# Nanobody substitutions against a bacterial PKD domain-containing protein

The surface this nanobody covers on its target, a bacterial PKD domain-containing protein, is a stretch of beta strands with proline-containing loops alongside. It mixes exposed hydrophobic side chains with charges of both signs. All structures and binding effects described here come from computation, not from experiment.

Target sequence: MPGKVEILAIPRKGMGPMDVQFEAIVTELQGTIRFRWHFGDGEESCDKVPPPHLYQAGQYSVVLEAVDVSGRRYTASIGIDAASPG

Starting nanobody: EVQLVESGGGLVRAGGSLRLSCAASLRTSSGSVIMFGWFRQDPGKEREFVAAIAYNSDDASYPDSVKGRFTISKDNARNAVYLQMNNLKPEDTAVYYCAVIGYDRLSGRRYRYWGQGTQVTVSS

The two are predicted to dock like this:
């Protein structure tokens, strides 16, 4: 079966501004893998483990894309909820 | 410097449970701790993420392969991290490493420290 990619994101919920650590988790992928993160706020990264991402208050949909050496594409997504200060 | 010591590994039959412990000595001179984690490694392969918990909250994350079976917890007062592993499978056989992950935003430096590891062996 083909492999998959998953997102480690921590924390996923909290008060904004909120630093979130991301890491791409790969399972059964072959060869060199190329990554692209879409953080949901217009920012992007090509790192497997990008620097912590600072989110302002808001809700964001994060998308991770990975491409293996044969050109096969894998995606994962996760939500981030940075609540507004009261 | 950060020192990490894992314990609680051993041999267990499939379906069994183990509880891993990690004692952390947080003597870092810079940066902030972001999270504690557990990773595991088969010989000849990269370390695989198993569980993470935020340092400043109880938010935890797991890969699908262990979700529902493993639970990470922490005791910040004791600088301790735990991994409860239930319904163990032969595929969970690996050396398990405790990790501390931090980042210094001013310098832009990331740090990740590992323990020496504890062997978990799950027999059929």
């Amino acid at each position: 079966m083909p492999g998959k990619v998953e997102i480690l994101a921590i924390p996923r919920k909290g008060m904004g501004p909120m630093d979130v650590q991301f890491e791409a988790i790969v399972t059964e992928l072959q060869g060199t893998i190329r990554f692209r993160w879409h953080f949901g706020d217009g920012e992007e990264s090509c790192d497997k483990v990008p620097p912590p991402h600072l989110y302002q208050a808001g809700q964001y949909s994060v998308v991770l894309e990975a491409v293996d050496v044969s050109g096969r594409r894998y995606t994962a997504s996760i939500g981030i909820d940075a609540a507004s200060p009261g | 410097e950060v020192q990490l010591v894992e314990s609680g590994g051993g041999l267990v039959r499939a379906g069994g449970s183990l509880r891993l412990s990690c004692a952390a000595s947080l003597r870092t001179s810079s940066g902030s701790v972001i999270m504690f984690g557990w990773f595991r490694q088969d010989p000849g392969k990269e370390r695989e993420f198993v569980a993470a918990i935020a340092y400043n909250s109880d938010d935890a994350s797991y890969p699908d392969s262990v979700k529902g079976r493993f639970t990470i917890s922490k005791d910040n007062a004791r600088n301790a991290v735990y991994l409860q592993m239930n319904n163990l499978k032969p595929e969970d056989t690996a050396v398990y490493y405790c990790a501390v992950i931090g980042y210094d935003r001013l310098s832009g430096r990331r740090y990740r420290y590992w323990g020496q590891g504890t062997q978990v062996t799950v027999s059929s």

Numbering runs sequentially along each chain, without an antibody numbering scheme. In the starting model, the binder's CDR1 touches target Ile10 and Pro52, while CDR2 meets Ile10, Pro11 and Arg12. CDR3 reaches target Asp19, Glu23 and the loop from Val49 to Pro52, and the framework meets Lys4, Glu6, Leu8 and Ile25.

Each variant is built from and compared with the reference, the best design so far. All substitutions are in the binder.

## Thr28Ile, Met35Phe and Ala60Thr

What happens when CDR1 takes Thr28Ile and Met35Phe, and CDR2 takes Ala60Thr?

Result: The variant outperforms the starting design in silico and becomes the reference. Met35 lies against target Ile10; Phe35 keeps that contact and adds Gln21, plausibly because a broad ring covers more of the strands. Position 60 keeps its backbone hydrogen bond to target Arg12, and position 28 has no lasting contact either way. Phe35 is the likeliest contributor, but its effect is not isolated.

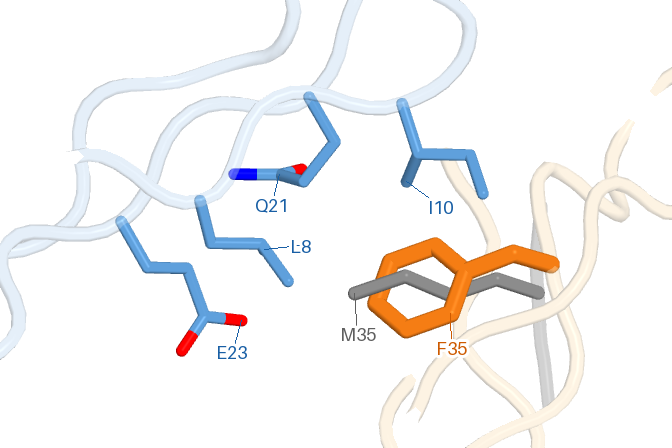
Met35Phe near target Leu8, Ile10, Gln21 and Glu23, with the old side chain gray, the new one orange and target residues blue. In every panel, a dashed line is a polar contact in that particular model; some don't hold up in repeat predictions, and the text doesn't count them.

## Phe35Arg, Ala54Lys and Ile101Leu

How does the binder fare with Phe35Arg in CDR1, Ala54Lys in CDR2 and Ile101Leu in CDR3?

Result: It comes out far behind in the prediction, with no reliable binding pose. In the reference, Phe35 and Ala54 both touch target Ile10, while Ile101 only grazes Gln21. Long, positively charged side chains probably suit that hydrophobic spot poorly, though no single substitution can be blamed.

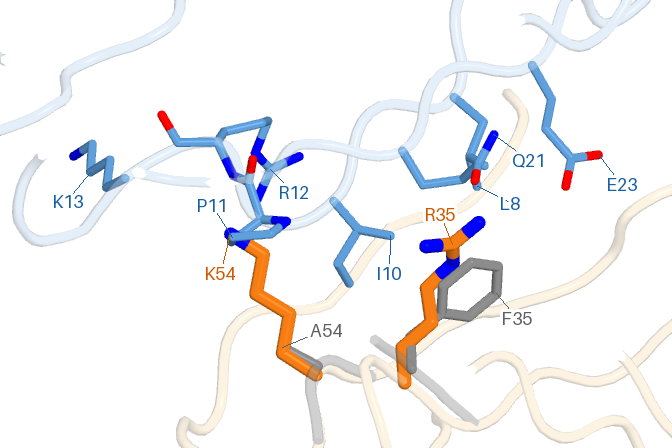
Phe35Arg and Ala54Lys laid onto the reference pose, near target Leu8, Ile10, Arg12 and Gln21.

## Arg105His

What does Arg105His do in CDR3?

Result: This variant underperforms in silico. Arg105 forms a salt bridge with target Asp19 and a hydrogen bond to the backbone of Pro52. The shorter, mostly neutral histidine touches and hydrogen-bonds to Asp19 but no longer engages Pro52. Losing touch with that loop may account for the decline.

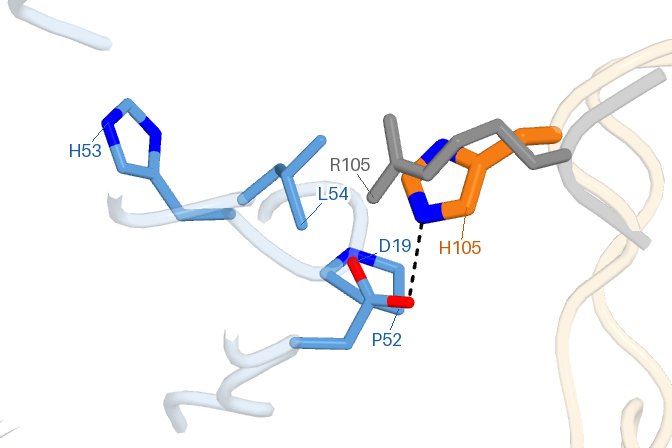
Arg105His beside target Asp19, Pro52, His53 and Leu54.

## Asp59Trp

What is the effect of Asp59Trp in CDR2?

Result: The prediction puts it far behind, and the binder cannot be placed with confidence. Asp59 rests against target Pro11 and holds Arg12 through both a salt bridge and a hydrogen bond to its backbone. Tryptophan removes the negative charge and adds considerable bulk, either of which could disrupt this fit.

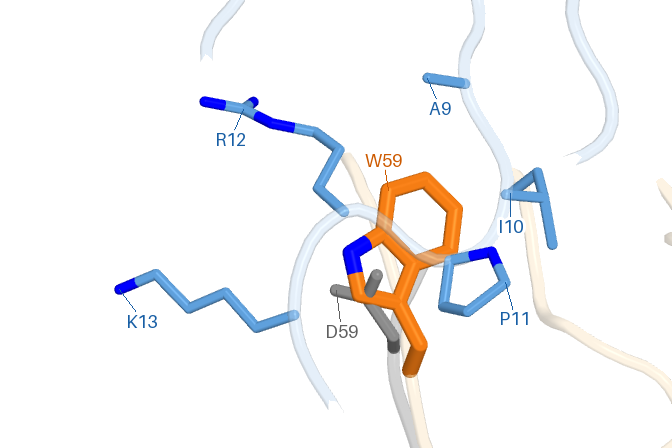
Asp59Trp near target Ile10, Pro11, Arg12 and Lys13.

## Ile34Val, Thr60Ser and Arg112His

What follows from Ile34Val, Thr60Ser and Arg112His, one in each CDR?

Result: The combination comes out behind in the prediction. Ile34 touches target Pro52, whereas Val34 only brushes Gln21. Ser60 preserves the backbone bond to target Arg12, but His112 loses the arginine's salt bridge with Glu23. New contacts from binder Val33 to target Asp19 and Pro52, and from binder Asp59 to Arg12, evidently do not compensate. The missing salt bridge is a plausible cause.

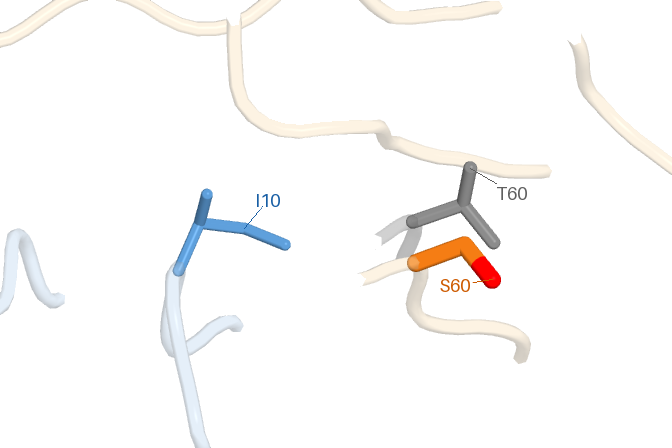
Thr60Ser beside target Ile10.

## Ser30Pro, Phe36Tyr and Thr60Ser

And if Thr60Ser is instead combined with Ser30Pro and Phe36Tyr in CDR1?

Result: The variant runs about level in silico, so the reference stays. Positions 30 and 36 make no sustained target contact before or after. Ser60 again bonds to target Arg12 through its own backbone, which needs no particular side chain. This suggests that the previous decline came from position 34 or 112.

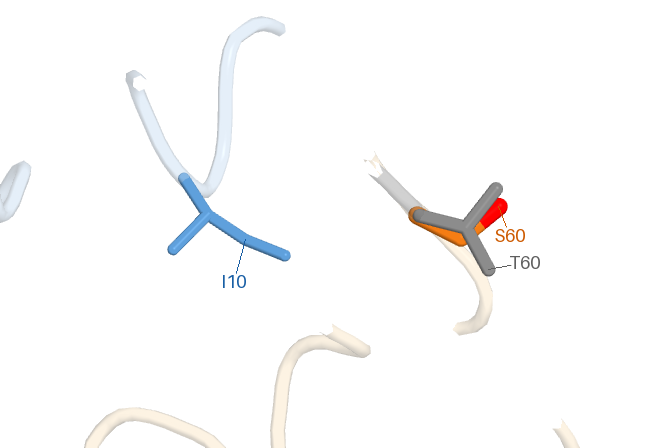
Thr60Ser shown with target Ile10.

## Ile34Phe

How does Ile34Phe in CDR1 compare?

Result: It outperforms the reference by a wide margin in silico and is carried forward. Phe34 gives up the isoleucine's contact with target Pro52 and only skims Gln21, while neighbouring binder Val33 gains contacts with target Asp19 and Gln21. The ring may help indirectly by repositioning CDR1, since its own contacts do not explain the gain.

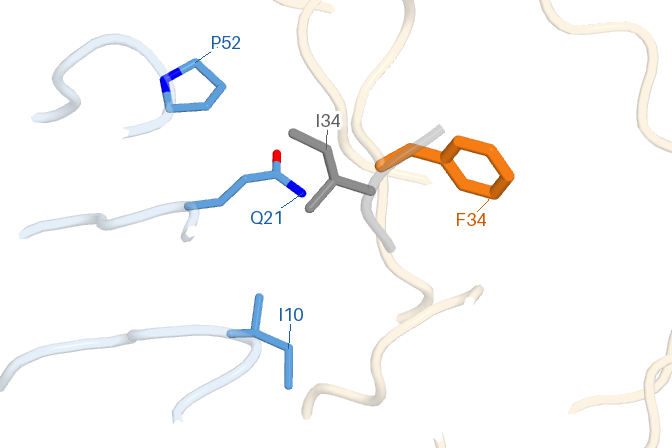
Ile34Phe near target Ile10, Gln21 and Pro52.

## Phe34Ile, Arg105Gln and Arg110Leu

What if the reversion Phe34Ile accompanies Arg105Gln and Arg110Leu in CDR3?

Result: This set underperforms heavily in silico and yields no dependable pose. Besides undoing the last gain, it replaces Arg105, which links to target Asp19 and Pro52, and Arg110, which lies against Val49 and hydrogen-bonds to the Pro50 backbone. A leucine side chain cannot donate that bond. The shares of the individual substitutions remain unresolved.

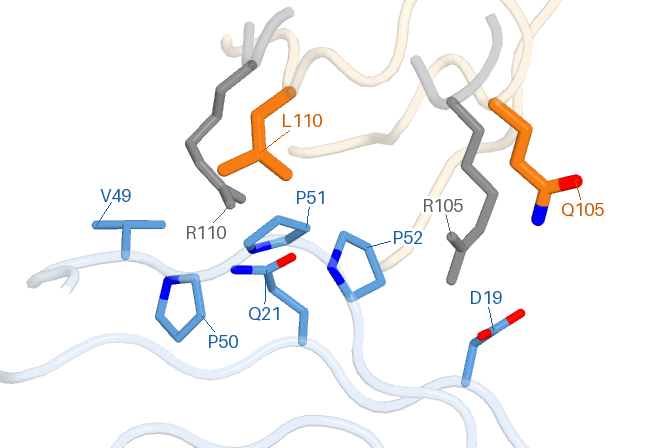
Arg110Leu and Arg105Gln near target Asp19, Gln21 and the loop from Val49 to Pro52.

## Thr60Tyr, Ser61Asn and Gly102Trp

How do Thr60Tyr and Ser61Asn in CDR2 perform together with Gly102Trp in CDR3?

Result: They come out far behind in the prediction. Tyr60 retains the backbone bond to target Arg12. Where Ser61 lightly touches the strand from Ile7 to Ile10, Asn61 hydrogen-bonds to the Ala9 backbone. Trp102 loses the glycine's faint contact with target Gln21, although binder Arg110 gains a hydrogen bond there.

Elsewhere, binder Val33 lets go of target Asp19, Tyr103 of Pro51, and Arg105 of the Pro52 backbone. A bulky residue replacing glycine may distort CDR3, outweighing the new bonds.

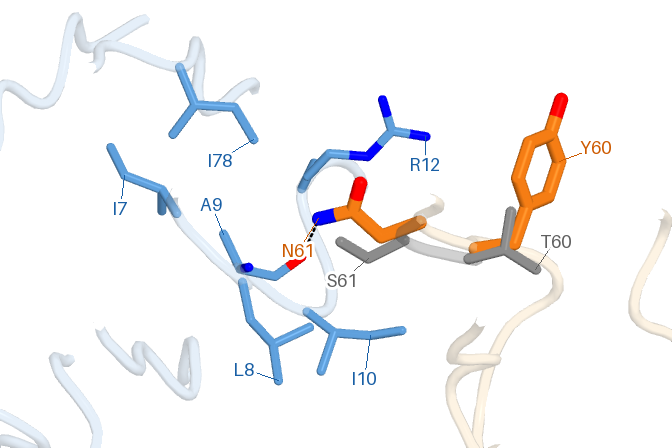
Ser61Asn and Thr60Tyr near target Ile7, Leu8, Ala9, Ile10 and Arg12.

## Ser30Pro, Asp104Asn and Arg105Leu

What comes of Ser30Pro in CDR1 with Asp104Asn and Arg105Leu in CDR3?

Result: The variant comes out ahead in the prediction and takes over as the reference. Positions 30 and 104 have no persistent target contact in either form. Leu105 trades the salt bridge with target Asp19 and the bond to the Pro52 backbone for nonpolar contact with Pro52.

The salt bridge is therefore dispensable in this setting. Leucine suits a proline ring and, unlike histidine, stays engaged with that loop, though the accompanying substitutions may contribute too.

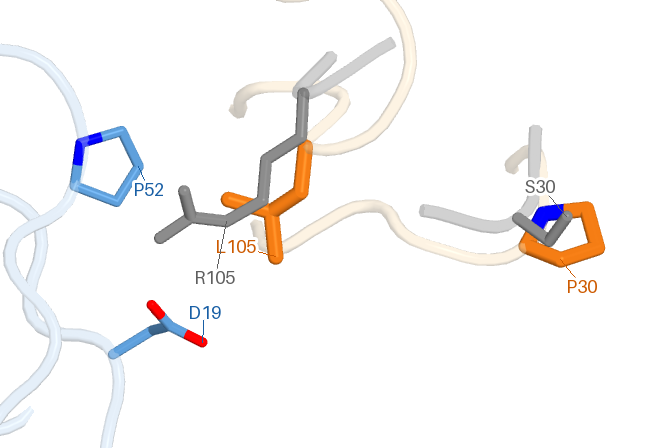
Arg105Leu and Ser30Pro, with target Asp19 and Pro52.

## Phe35Leu

What does Phe35Leu do in CDR1?

Result: On its own it underperforms sharply in silico, leaving the pose uncertain. In the reference, Phe35 spans target Leu8, Ile10 and Gln21. Leucine is also hydrophobic, but it is smaller and branched, so the position seems to need reach and shape as well as nonpolar character.

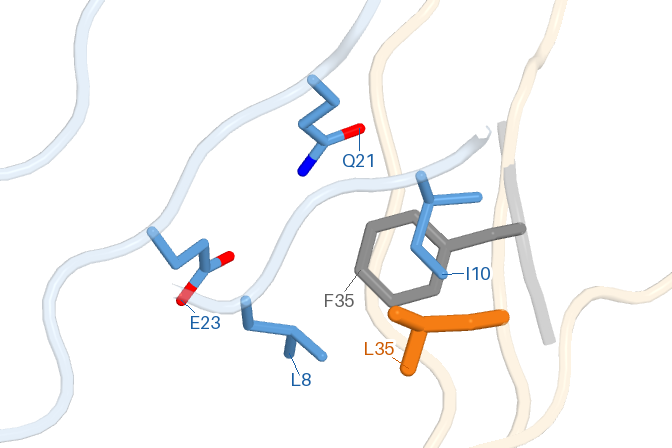
Phe35Leu near target Leu8, Ile10, Gln21 and Glu23.

## Val33Ser, Thr60Leu and Ser61Phe

Where do Val33Ser in CDR1 and Thr60Leu and Ser61Phe in CDR2 leave the design?

Result: They leave it far behind in the prediction. Ser33 swaps the valine's contacts with target Gln21 and Pro52 for a hydrogen bond to Gln21, and Leu60 loses the backbone bond to Arg12. Phe61 presses against target Leu8, Ala9, Arg12 and Ile78, where serine only brushed the strand.

The whole binder shifts. Its Phe35 leaves target Gln21 and gains Ala9, Phe39 meets Ile25, Glu46 meets Glu28, and Asp64 loses its backbone bond to Glu6. The large ring at 61 may be pushing it out of position.

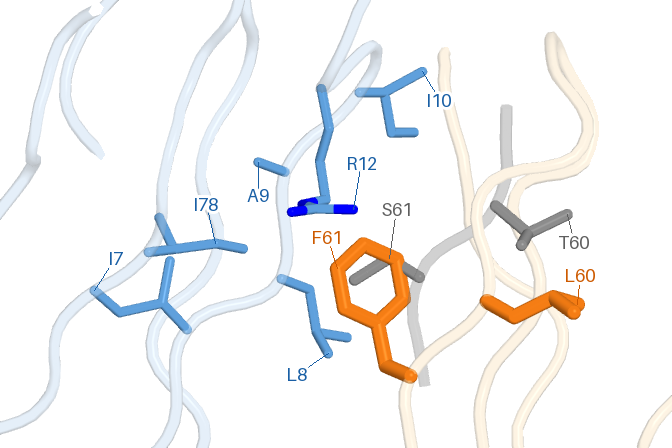
Ser61Phe and Thr60Leu near target Leu8, Ala9, Ile10, Arg12 and Ile78.

## Phe34Ile

What happens when Phe34Ile is made alone in the current reference?

Result: The two are roughly tied in silico, and Phe34 is kept. Either residue only grazes target Gln21. The earlier large advantage of phenylalanine thus appears to depend on the surrounding sequence, which now includes Pro30, Asn104 and Leu105.

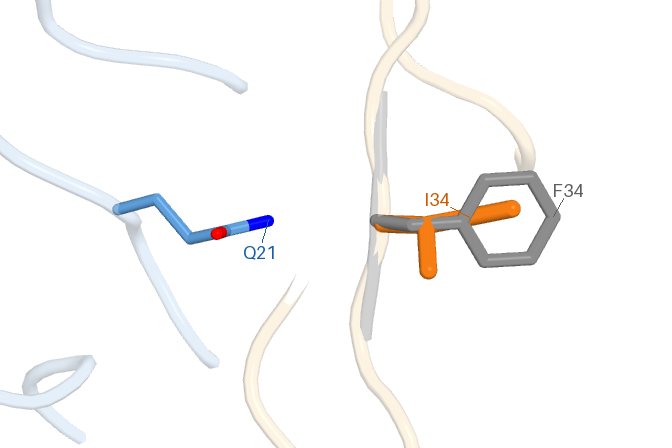
Phe34Ile beside target Gln21.

## Ala54Tyr, Ser61Tyr and Leu105Ser

How does the design respond to Ala54Tyr and Ser61Tyr in CDR2 plus Leu105Ser in CDR3?

Result: It underperforms severely in silico, and no convincing pose emerges. Ala54 sits against target Ile10 and Ser61 lies along the same strand, so tyrosines may crowd both sites. Serine at 105 also removes the nonpolar side chain that touched target Pro52. Any of these could contribute.

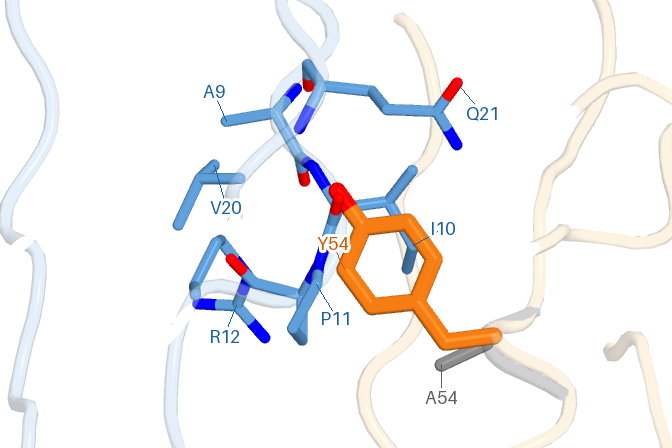
Ala54Tyr laid onto the reference pose, near target Ile10, Pro11, Arg12 and Gln21.

## Tyr103Val

What is the effect of Tyr103Val in CDR3?

Result: The variant comes out well behind in the prediction, a large drop with no trustworthy pose. Tyr103 rests against target Pro51 and Pro52, and aromatic rings stack favorably with proline. Valine probably lacks the length and flat face to take its place.

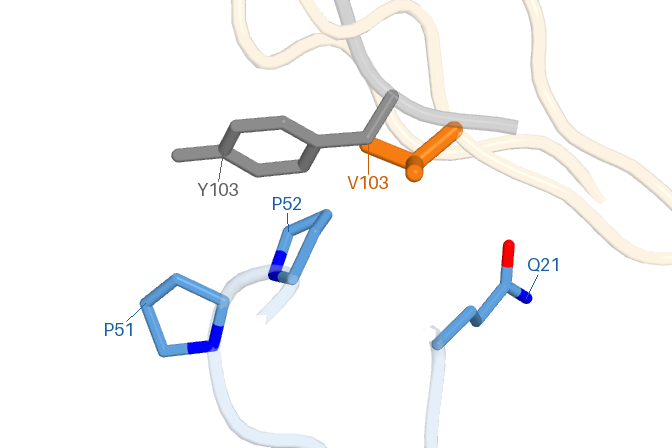
Tyr103Val near target Gln21, Pro51 and Pro52.

## Val33His, Asp59Trp and Ser61Asn

What does Val33His in CDR1 do in combination with Asp59Trp and Ser61Asn in CDR2?

Result: In silico it underperforms by a wide margin, with no settled placement on the target. It alters the residue touching target Gln21 and Pro52, removes the acid paired with Arg12, and enlarges the serine beside the Ile7 to Ile10 strand. Asp59Trp alone caused a similar loss earlier and may suffice here.

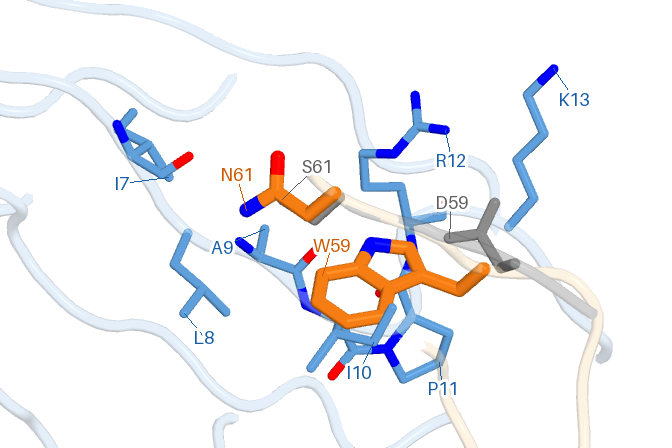
Asp59Trp and Ser61Asn laid onto the reference pose, near target Ala9, Ile10, Pro11 and Arg12.

## The final design

The best design overall carries Thr28Ile, Ser30Pro, Ile34Phe, Met35Phe, Ala60Thr, Asp104Asn and Arg105Leu. It far outperforms the start in silico, and its interface is predicted with confidence.

Final nanobody: EVQLVESGGGLVRAGGSLRLSCAASLRISPGSVFFFGWFRQDPGKEREFVAAIAYNSDDTSYPDSVKGRFTISKDNARNAVYLQMNNLKPEDTAVYYCAVIGYNLLSGRRYRYWGQGTQVTVSS

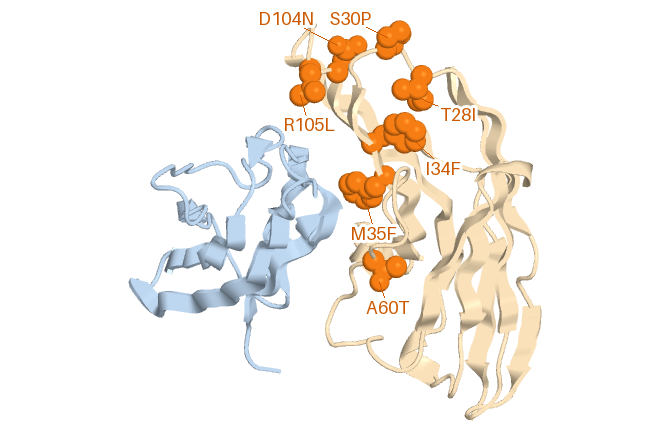
The final complex, with the target pale blue, the binder pale orange and side chains that differ from the start as orange spheres.

## What this target wants from a binder

The predictions favor aromatic side chains at binder position 35, over target Leu8, Ile10 and Gln21, and at 103, against Pro51 and Pro52. They also favor an acidic residue at 59, facing target Arg12. Single substitutions support each of these choices.

With less direct evidence, they favor nonpolar Val33 and Leu105 around target Pro52, Arg110 beside Val49 and Arg112 opposite Glu23. Binder position 60 bonds through its backbone and accepts threonine or serine, while the value of Phe34 depends on context. Framework Phe49, against target Leu8 and Ile25, and Asp64, paired with Lys4, complete the modelled interface but are never varied.

The predictions disfavor smaller aliphatic replacements for Phe35 or Tyr103, a positive charge near target Ile10, and bulk at binder positions 54, 61 and 102, although the last two warnings rest on combined substitutions.